# Mutating a nanobody against a yippee-like protein

The starting design was a 114-residue nanobody (VHH) directed at Protein yippee-like from Clonostachys, possibly a single domain of it. All structures and binding effects described here were computed, not measured.

Target: MQIQVPPAVDQQAKVYDCKTCEVPLALERSRIARHNKYQGRDGPAFLFRETSNIHASPPFEMEMTTGRHTVRNISCAKCDALVGWMYVNAPRASEQYKVGNYMLEKELLCEGVEGQHEADSPL

Starting nanobody: QVQLVESGGGLVQAEGSLRLSCLVSGDTLGIIAMGWYRQAPGKQREFVARIRSDGSTDYADSVRGRFTISKDNSKKTLYLQMGSLQPEDTAVYYCRLIAREDYWGQGTQVTVSS

Structure prediction before any mutation:
């Protein structure tokens, strides 16, 4: 069961959409540690507790500067654009908070507002 | 580093059949999906077919029932079996592999004559 996030200012209604096809991928209210600067492969990235409209690879090991992680690559379910990865395992206690969460690359997202998508735009 | 090499394109008469192959070499960890796209002259590249790592498949409506995507993991090869070909299927066909990167082949020409 997803933890209910209380209503917030307009910033908390923000949706991160796939840049290529604009399908919603994640909500601002599920973003983790906004004061932390995460780096993806090609630029800044955001960590989320939940995503939608994605497909994932099987888990595989990847060597990172913070050690060997187990991850799953993630693409947009509608258009196949790569959008990031999820963490399955991490090597150090300081990295464990990422496990089970989704890293999406900022350059592959665009912003919208929850509830303002077109009514007859099915996913 | 991943490389994709398409083969099997050519000239075929309408209602004919053709089988495209895409040989995959290099690091294949983290594959989400593989697929075929096509581009006719002056048009945007369009989706044809996709097979995901769990084996599920999707097809563009224009090819459903006529084309079959498949893979042979032991040969590291993706296939597109194309049947009931029509002149509208004429295009350069591209293999795509979605993994740690988004990889594309160089394309193979398919020409369907009436």
């Amino acid at each position: 069961m997803q933890i209910q996030v209380p209503p917030a200012v307009d910033q908390q209604a923000k949706v991160y959409d796939c840049k290529t096809c604009e399908v919603p991928l994640a909500l601002e209210r599920s973003r983790i540690a906004r004061h932390n600067k995460y780096q993806g492969r090609d630029g800044p990235a955001f960590l989320f507790r939940e995503t939608s409209n994605i497909h994932a690879s099987p888990p595989f090991e990847m060597e990172m500067t913070t050690g060997r992680h187990t991850v799953r690559n993630i693409s947009c379910a509608k258009c196949d654009a790569l959008v990031g990865w999820m963490y399955v395992n991490a090597p150090r206690a300081s990295e464990q908070y990422k496990v089970g969460n989704y890293m999406l690359e900022k350059e592959l997202l665009c912003e919208g507002v929850e509830g303002q998508h077109e009514a007859d735009s099915p996913l | 580093q991943v490389q994709l090499v398409e083969s099997g394109g050519g000239l075929v008469q309408a209602e004919g059949s053709l089988r495209l192959s895409c040989l995959v070499s290099g690091d294949t960890l983290g594959i989400i999906a593989m697929g075929w796209y096509r581009q006719a002259p002056g048009k945007q590249r369009e989706f044809v077919a996709r097979i995901r790592s769990d084996g599920s498949t999707d097809y563009a409506d224009s090819v459903r029932g006529r084309f079959t995507i498949s893979k042979d993991n032991s040969k590291k090869t993706l296939y597109l079996q194309m049947g009931s070909l029509q002149p509208e299927d004429t295009a350069v066909y591209y293999c795509r592999l979605i993994a740690r990167e988004d990889y594309w082949g160089q394309g193979t020409q398919v020409t369907v004559s009436s």

Numbering is sequential along each chain, not by an antibody scheme. In CDR1, L29 lay against target F60, the G30 backbone hydrogen-bonded to target N73, and I32 rested on target residues 55–57 and 73–75. In CDR2, R52 hydrogen-bonded to target H55 and S53 touched target P58. Framework Y37, CDR2 R50 and CDR3 I98 converged on target D80, while the CDR3 residues A99, R100 and E101 reached target N73 or R41.

Each mutant was made from, and compared with, the best design so far, called the reference.

## 1. R100S

Carrying R100S in CDR3, the binder improved in predicted binding. Arginine had lain against target F60 and made a backbone hydrogen bond to target R41. Serine instead bonded to target N73, while binder A99 lost its own bond there. Removing a positive charge near R41 may have helped. This mutant became the reference.

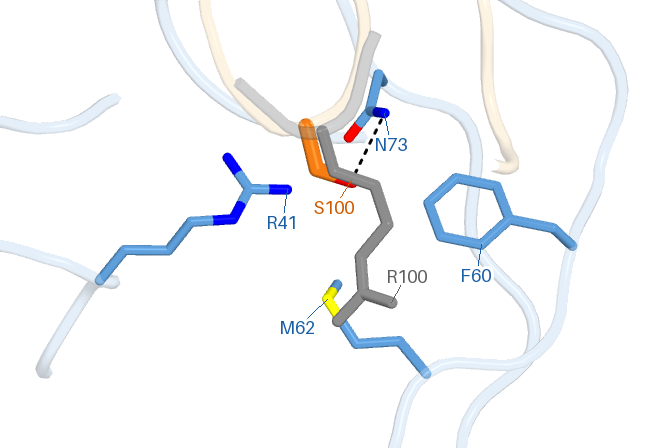
R100S, with the old side chain gray, the new one orange, and target R41, F60, M62 and N73 blue. Throughout, dashed lines are the polar contacts of just the one model drawn; some don't hold up in repeat predictions, and the text doesn't count them.

## 2. A99L

When A99L was put into CDR3, predicted affinity fell sharply. Alanine had only grazed target N73 and L82, and the mutant could not be placed reliably. There was probably too little room for leucine.

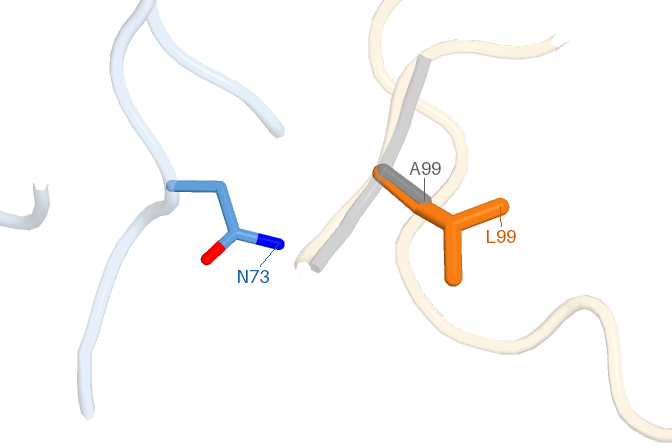
A99L overlaid on the reference pose, beside target N73.

## 3. I98S and E101V

Owing to I98S and E101V in CDR3, the modelled complex weakened greatly. I98 had covered target D80 and L82, whereas E101 only brushed L82. No dependable pose emerged. Serine offers little nonpolar surface, a plausible cost, but the mutations were not separated.

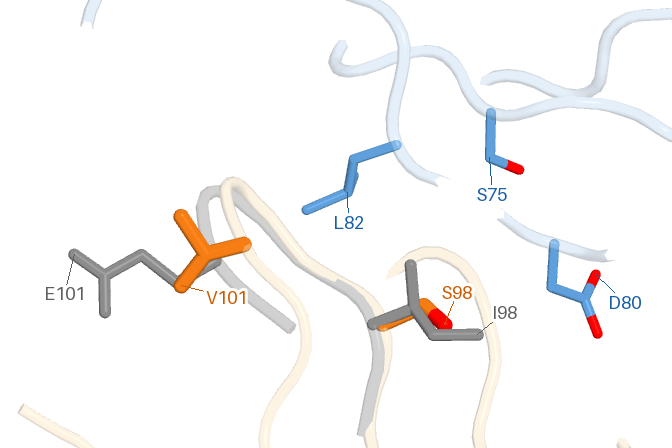
I98S and E101V overlaid on the reference pose, near target S75, D80 and L82.

## 4. G30D and I31V

The predicted effect of G30D and I31V in CDR1 was strongly negative. G30 had bonded through its backbone to target N73, and I31 had skimmed target S57 and P58. The mutant's position was uncertain. Adding a charged side chain at 30 seems the likelier disturbance.

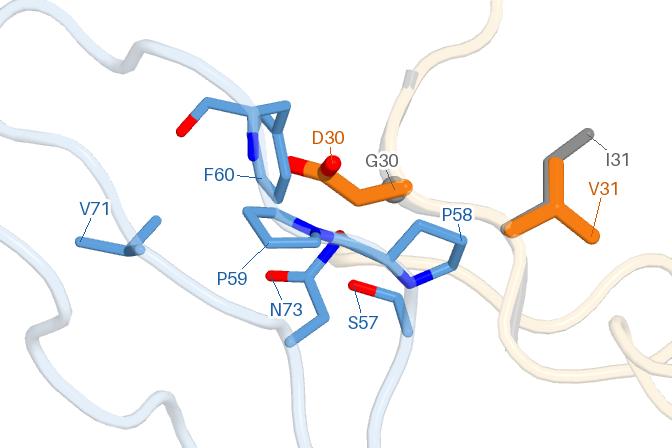
G30D and I31V overlaid on the reference pose, near target S57, P58, F60 and N73.

## 5. R50H and S100F

With R50H in CDR2 and S100F in CDR3, predicted binding was impaired. Histidine, shorter and mostly neutral, is a poor substitute in R50's salt bridge to target D80, and phenylalanine lacks the hydroxyl that serine could offer target N73. Without a trustworthy pose, the loss could not be assigned to either.

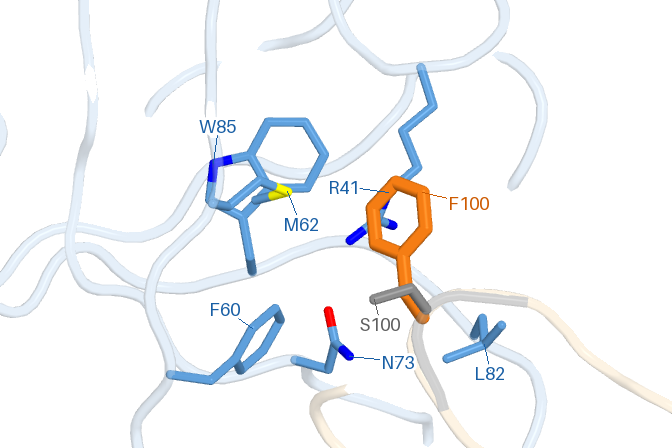
S100F overlaid on the reference pose, near target R41, F60, N73 and W85.

## 6. I98L and E101H

When I98L and E101H entered CDR3, predicted affinity rose greatly. Leucine kept isoleucine's contacts with target D80 and L82, and histidine lightly touched target R41 as well as L82. Binder R96 gained a hydrogen bond to the D80 backbone. The loop may have settled better, though these modest changes hardly explain so large a gain. Both mutations passed into the reference.

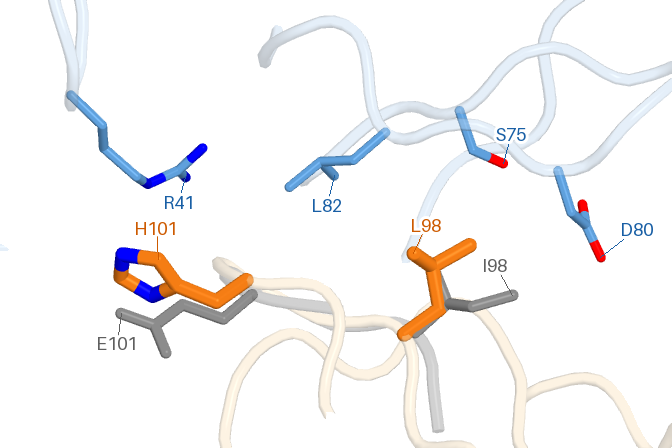
I98L and E101H with target R41, S75, D80 and L82.

## 7. R52Y and R96Y

With R52Y in CDR2 and R96Y in CDR3, the modelled complex weakened. In the reference, R52 bonded to target H55 and formed a salt bridge with target D80, whose backbone held R96. The mutant bound differently, with Y52 against target L27 and R29, and Y96 at target E114 and G115. Losing both arginines apparently released it from D80.

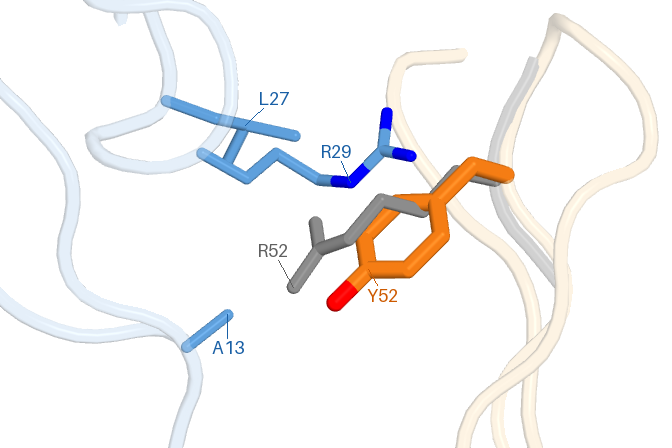
R52Y near target A13, L27 and R29, with the old binder overlaid on the new pose.

## 8. A99V

The effect of A99V on predicted binding was strongly negative. As with leucine, no reliable pose was found. Even this smaller branched side chain seemed too much for the CDR3 position beside target N73 and L82.

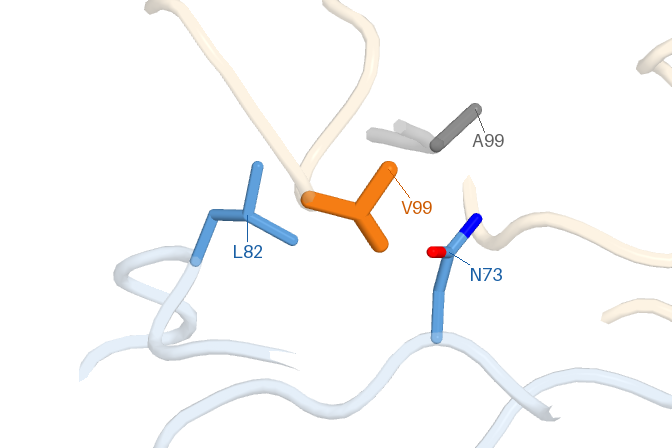
A99V overlaid on the reference pose, beside target N73 and L82.

## 9. S100Y and H101F

Carrying S100Y and H101F in CDR3, the binder was severely impaired in predicted binding. S100 had been hydrogen-bonded to target N73 and, by a backbone bond, to R41, while H101 lightly touched R41 and L82. The mutant's placement was doubtful, so the contacts did not reveal which ring was responsible.

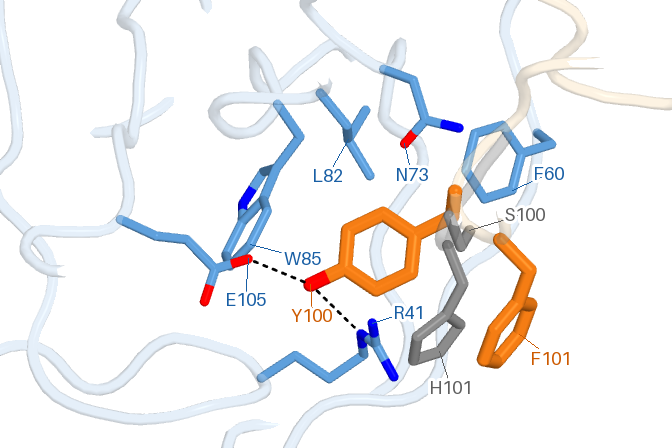
S100Y and H101F near target R41, F60, N73, L82 and W85.

## 10. R52K

When R52K was introduced into CDR2, predicted affinity dropped steeply. Lysine still lay against target H55 but lost both the hydrogen bond to it and the salt bridge to target D80. Charge alone was evidently insufficient: arginine's broad guanidinium group can serve two partners more readily than lysine's amine.

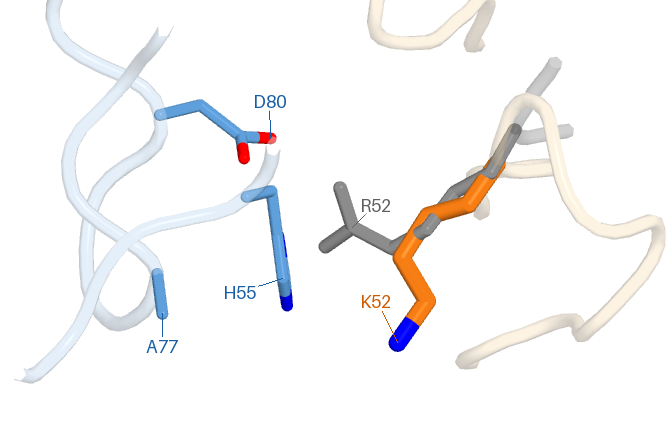
R52K with target H55, A77 and D80.

## 11. A33M and S100W

Owing to A33M in CDR1 and S100W in CDR3, the modelled complex strengthened. Methionine settled against target D80, which alanine had scarcely reached. Tryptophan kept the backbone bond to target R41 and spread over target F60, M62, M64, N73 and W85, a largely nonpolar patch suited to its wide ring. Serine's bond to N73 disappeared, but binder A99 regained one. The pair, whose contributions were not separated, joined the reference.

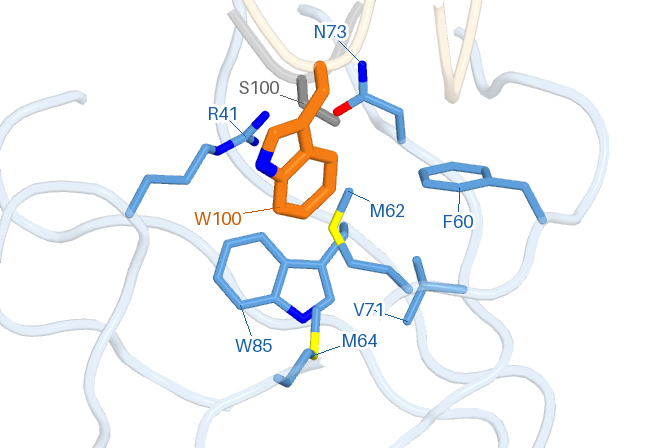
S100W among target R41, F60, M62, M64, N73 and W85.

## 12. S53V and L98D

The predicted effect of S53V in CDR2 and L98D in CDR3 was strongly negative, and the pose was unresolved. S53 had touched target P58, and L98 target D80 and L82. Aspartate at 98 would bring like charges together, a likely penalty, although valine may also have contributed.

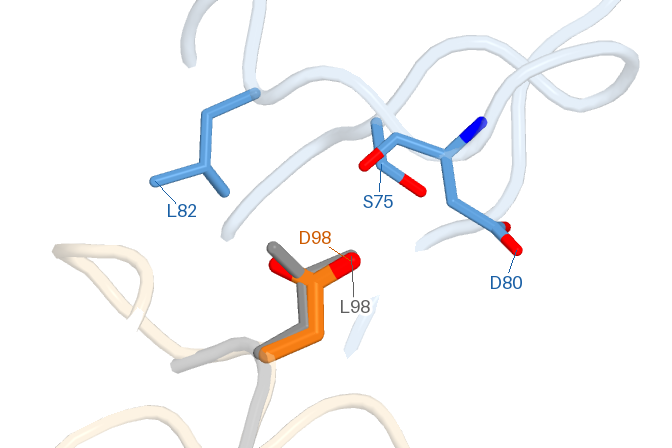
L98D overlaid on the reference pose, near target S75, D80 and L82.

## 13. I32V and S53W

Bearing I32V in CDR1 and S53W in CDR2, the binder was predicted to bind far less well. The shorter valine kept target H55, S57 and N73 but lost I74 and S75. Tryptophan retained target P58, reached S57 and bonded to the A56 backbone, and binder R50 pressed against target D80. These additions perhaps could not replace close packing on the target's strand.

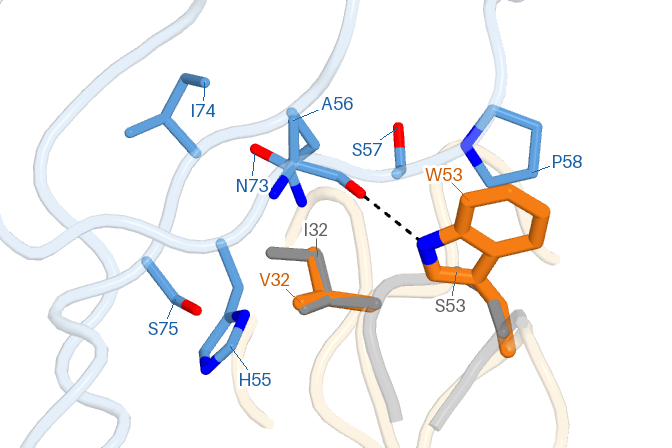
I32V and S53W with target H55, A56, S57, P58, N73, I74 and S75.

## 14. W100R

When W100R restored the original CDR3 residue, predicted affinity fell sharply and no clear pose remained. This single mutation showed the value of tryptophan over arginine here, probably because the ring covered target F60, M62, M64 and W85 without placing a charge near R41.

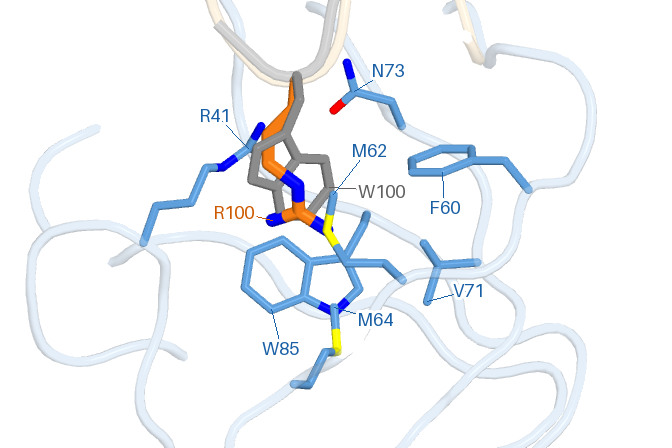
W100R overlaid on the reference pose, among target R41, F60, M62, M64 and W85.

## 15. W100P

Owing to W100P, the modelled complex weakened greatly and could not be positioned with certainty. Proline is too small to span the patch that tryptophan covered, and its constrained backbone may have disturbed the CDR3 bond to target R41.

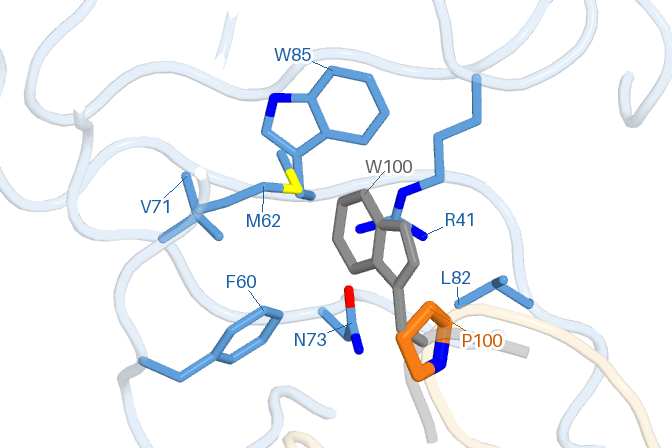
W100P near target R41, F60, M62, N73 and W85.

## 16. G30L and D102W

The effect of G30L in CDR1 and D102W in CDR3 on predicted binding was strongly negative, with no settled pose. D102 had only grazed target L82, whereas G30 bonded to target N73. Leucine may have crowded that close backbone approach, though the added tryptophan could not be excluded as a cause.

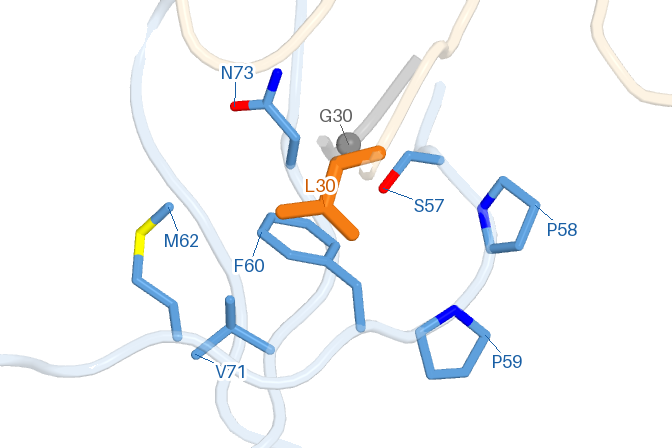
G30L overlaid on the reference pose, near target P58, F60, V71 and N73.

## 17. R50K and R96I

Carrying R50K in CDR2 and R96I in CDR3, the binder was greatly impaired in predicted binding. Both arginines had held target D80, R50 by a salt bridge and R96 at its backbone. The new pose was unreliable, but lysine's shorter reach and isoleucine's nonpolar side chain plausibly loosened that grip.

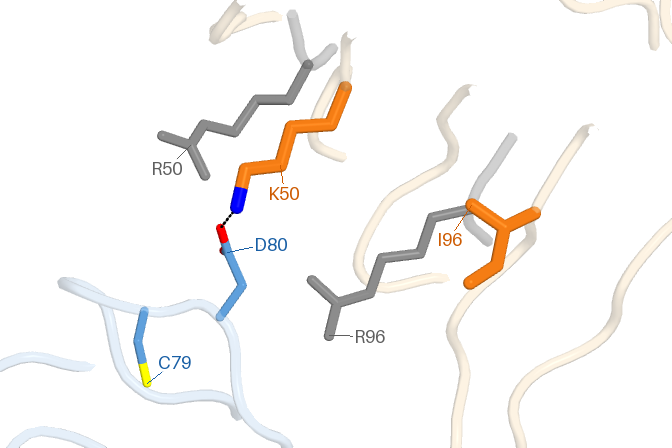
R50K and R96I beside target C79 and D80.

## 18. G30E and I32T

When G30E and I32T were put into CDR1, predicted affinity fell steeply. Glutamate touched target P58 and F60, but the backbone bond to target N73 was gone. The smaller, polar threonine kept only target S57. Although binder R50 and R96 now leaned on target D80, CDR1 appeared to have lost its seat on the strand.

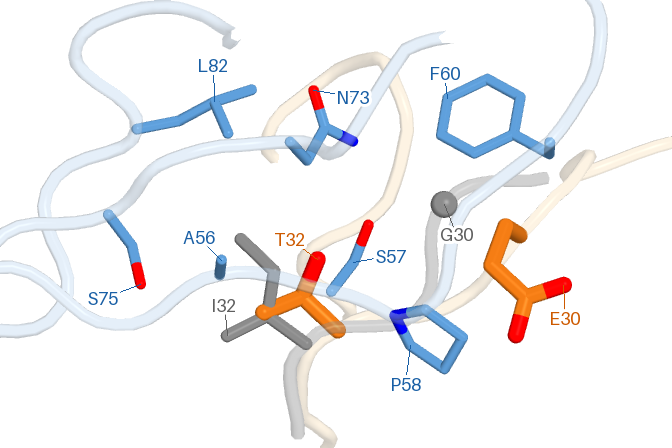
G30E and I32T with target S57, P58, F60, N73 and S75.

## 19. R96H and L98F

With R96H and L98F in CDR3, the modelled complex weakened greatly and its geometry was uncertain. Histidine may have been too short to reach the target D80 backbone, or phenylalanine too bulky for leucine's place against D80 and L82.

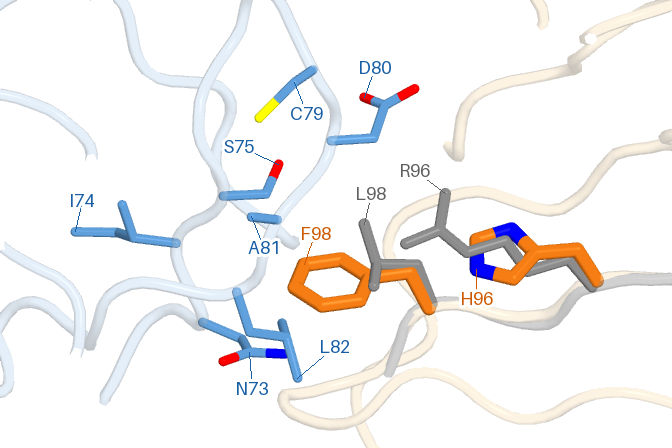
R96H and L98F overlaid on the reference pose, near target N73, S75, D80 and L82.

## The resulting design

The best design overall was mutant 11, which differed from the start by A33M, I98L, R100W and E101H. It was predicted to bind far better than the starting nanobody, with a confidently modelled interface.

Final nanobody: QVQLVESGGGLVQAEGSLRLSCLVSGDTLGIIMMGWYRQAPGKQREFVARIRSDGSTDYADSVRGRFTISKDNSKKTLYLQMGSLQPEDTAVYYCRLLAWHDYWGQGTQVTVSS

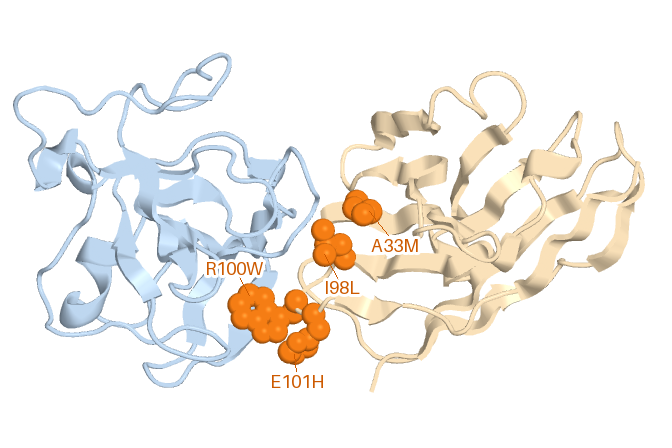
The final complex, with the target pale blue, the binder pale orange and the mutated side chains as orange spheres.

## What the predictions favor

Around target D80, the predictions favor arginines at binder positions 50, 52 and 96, with methionine at 33 and a medium aliphatic residue such as leucine at 98. Even lysine was a poor replacement at 52. Along target N73–S75, they favor isoleucine at 32 and small residues, glycine at 30 and alanine at 99, whose backbones bond to N73. Over target F60, M62, M64 and W85, they favor tryptophan at 100, although aromatic character was no guarantee: the phenylalanine and tyrosine mutants lost ground, each with a second mutation. Histidine at 101 was favored together with L98, despite its slight contact.

The predictions argue against enlarging 30 or 99, shrinking 32, placing polar or aromatic residues at 98, putting arginine or proline in place of W100, and removing the arginines around D80. The evidence is firmest at 52, 99 and 100, where single mutations were compared.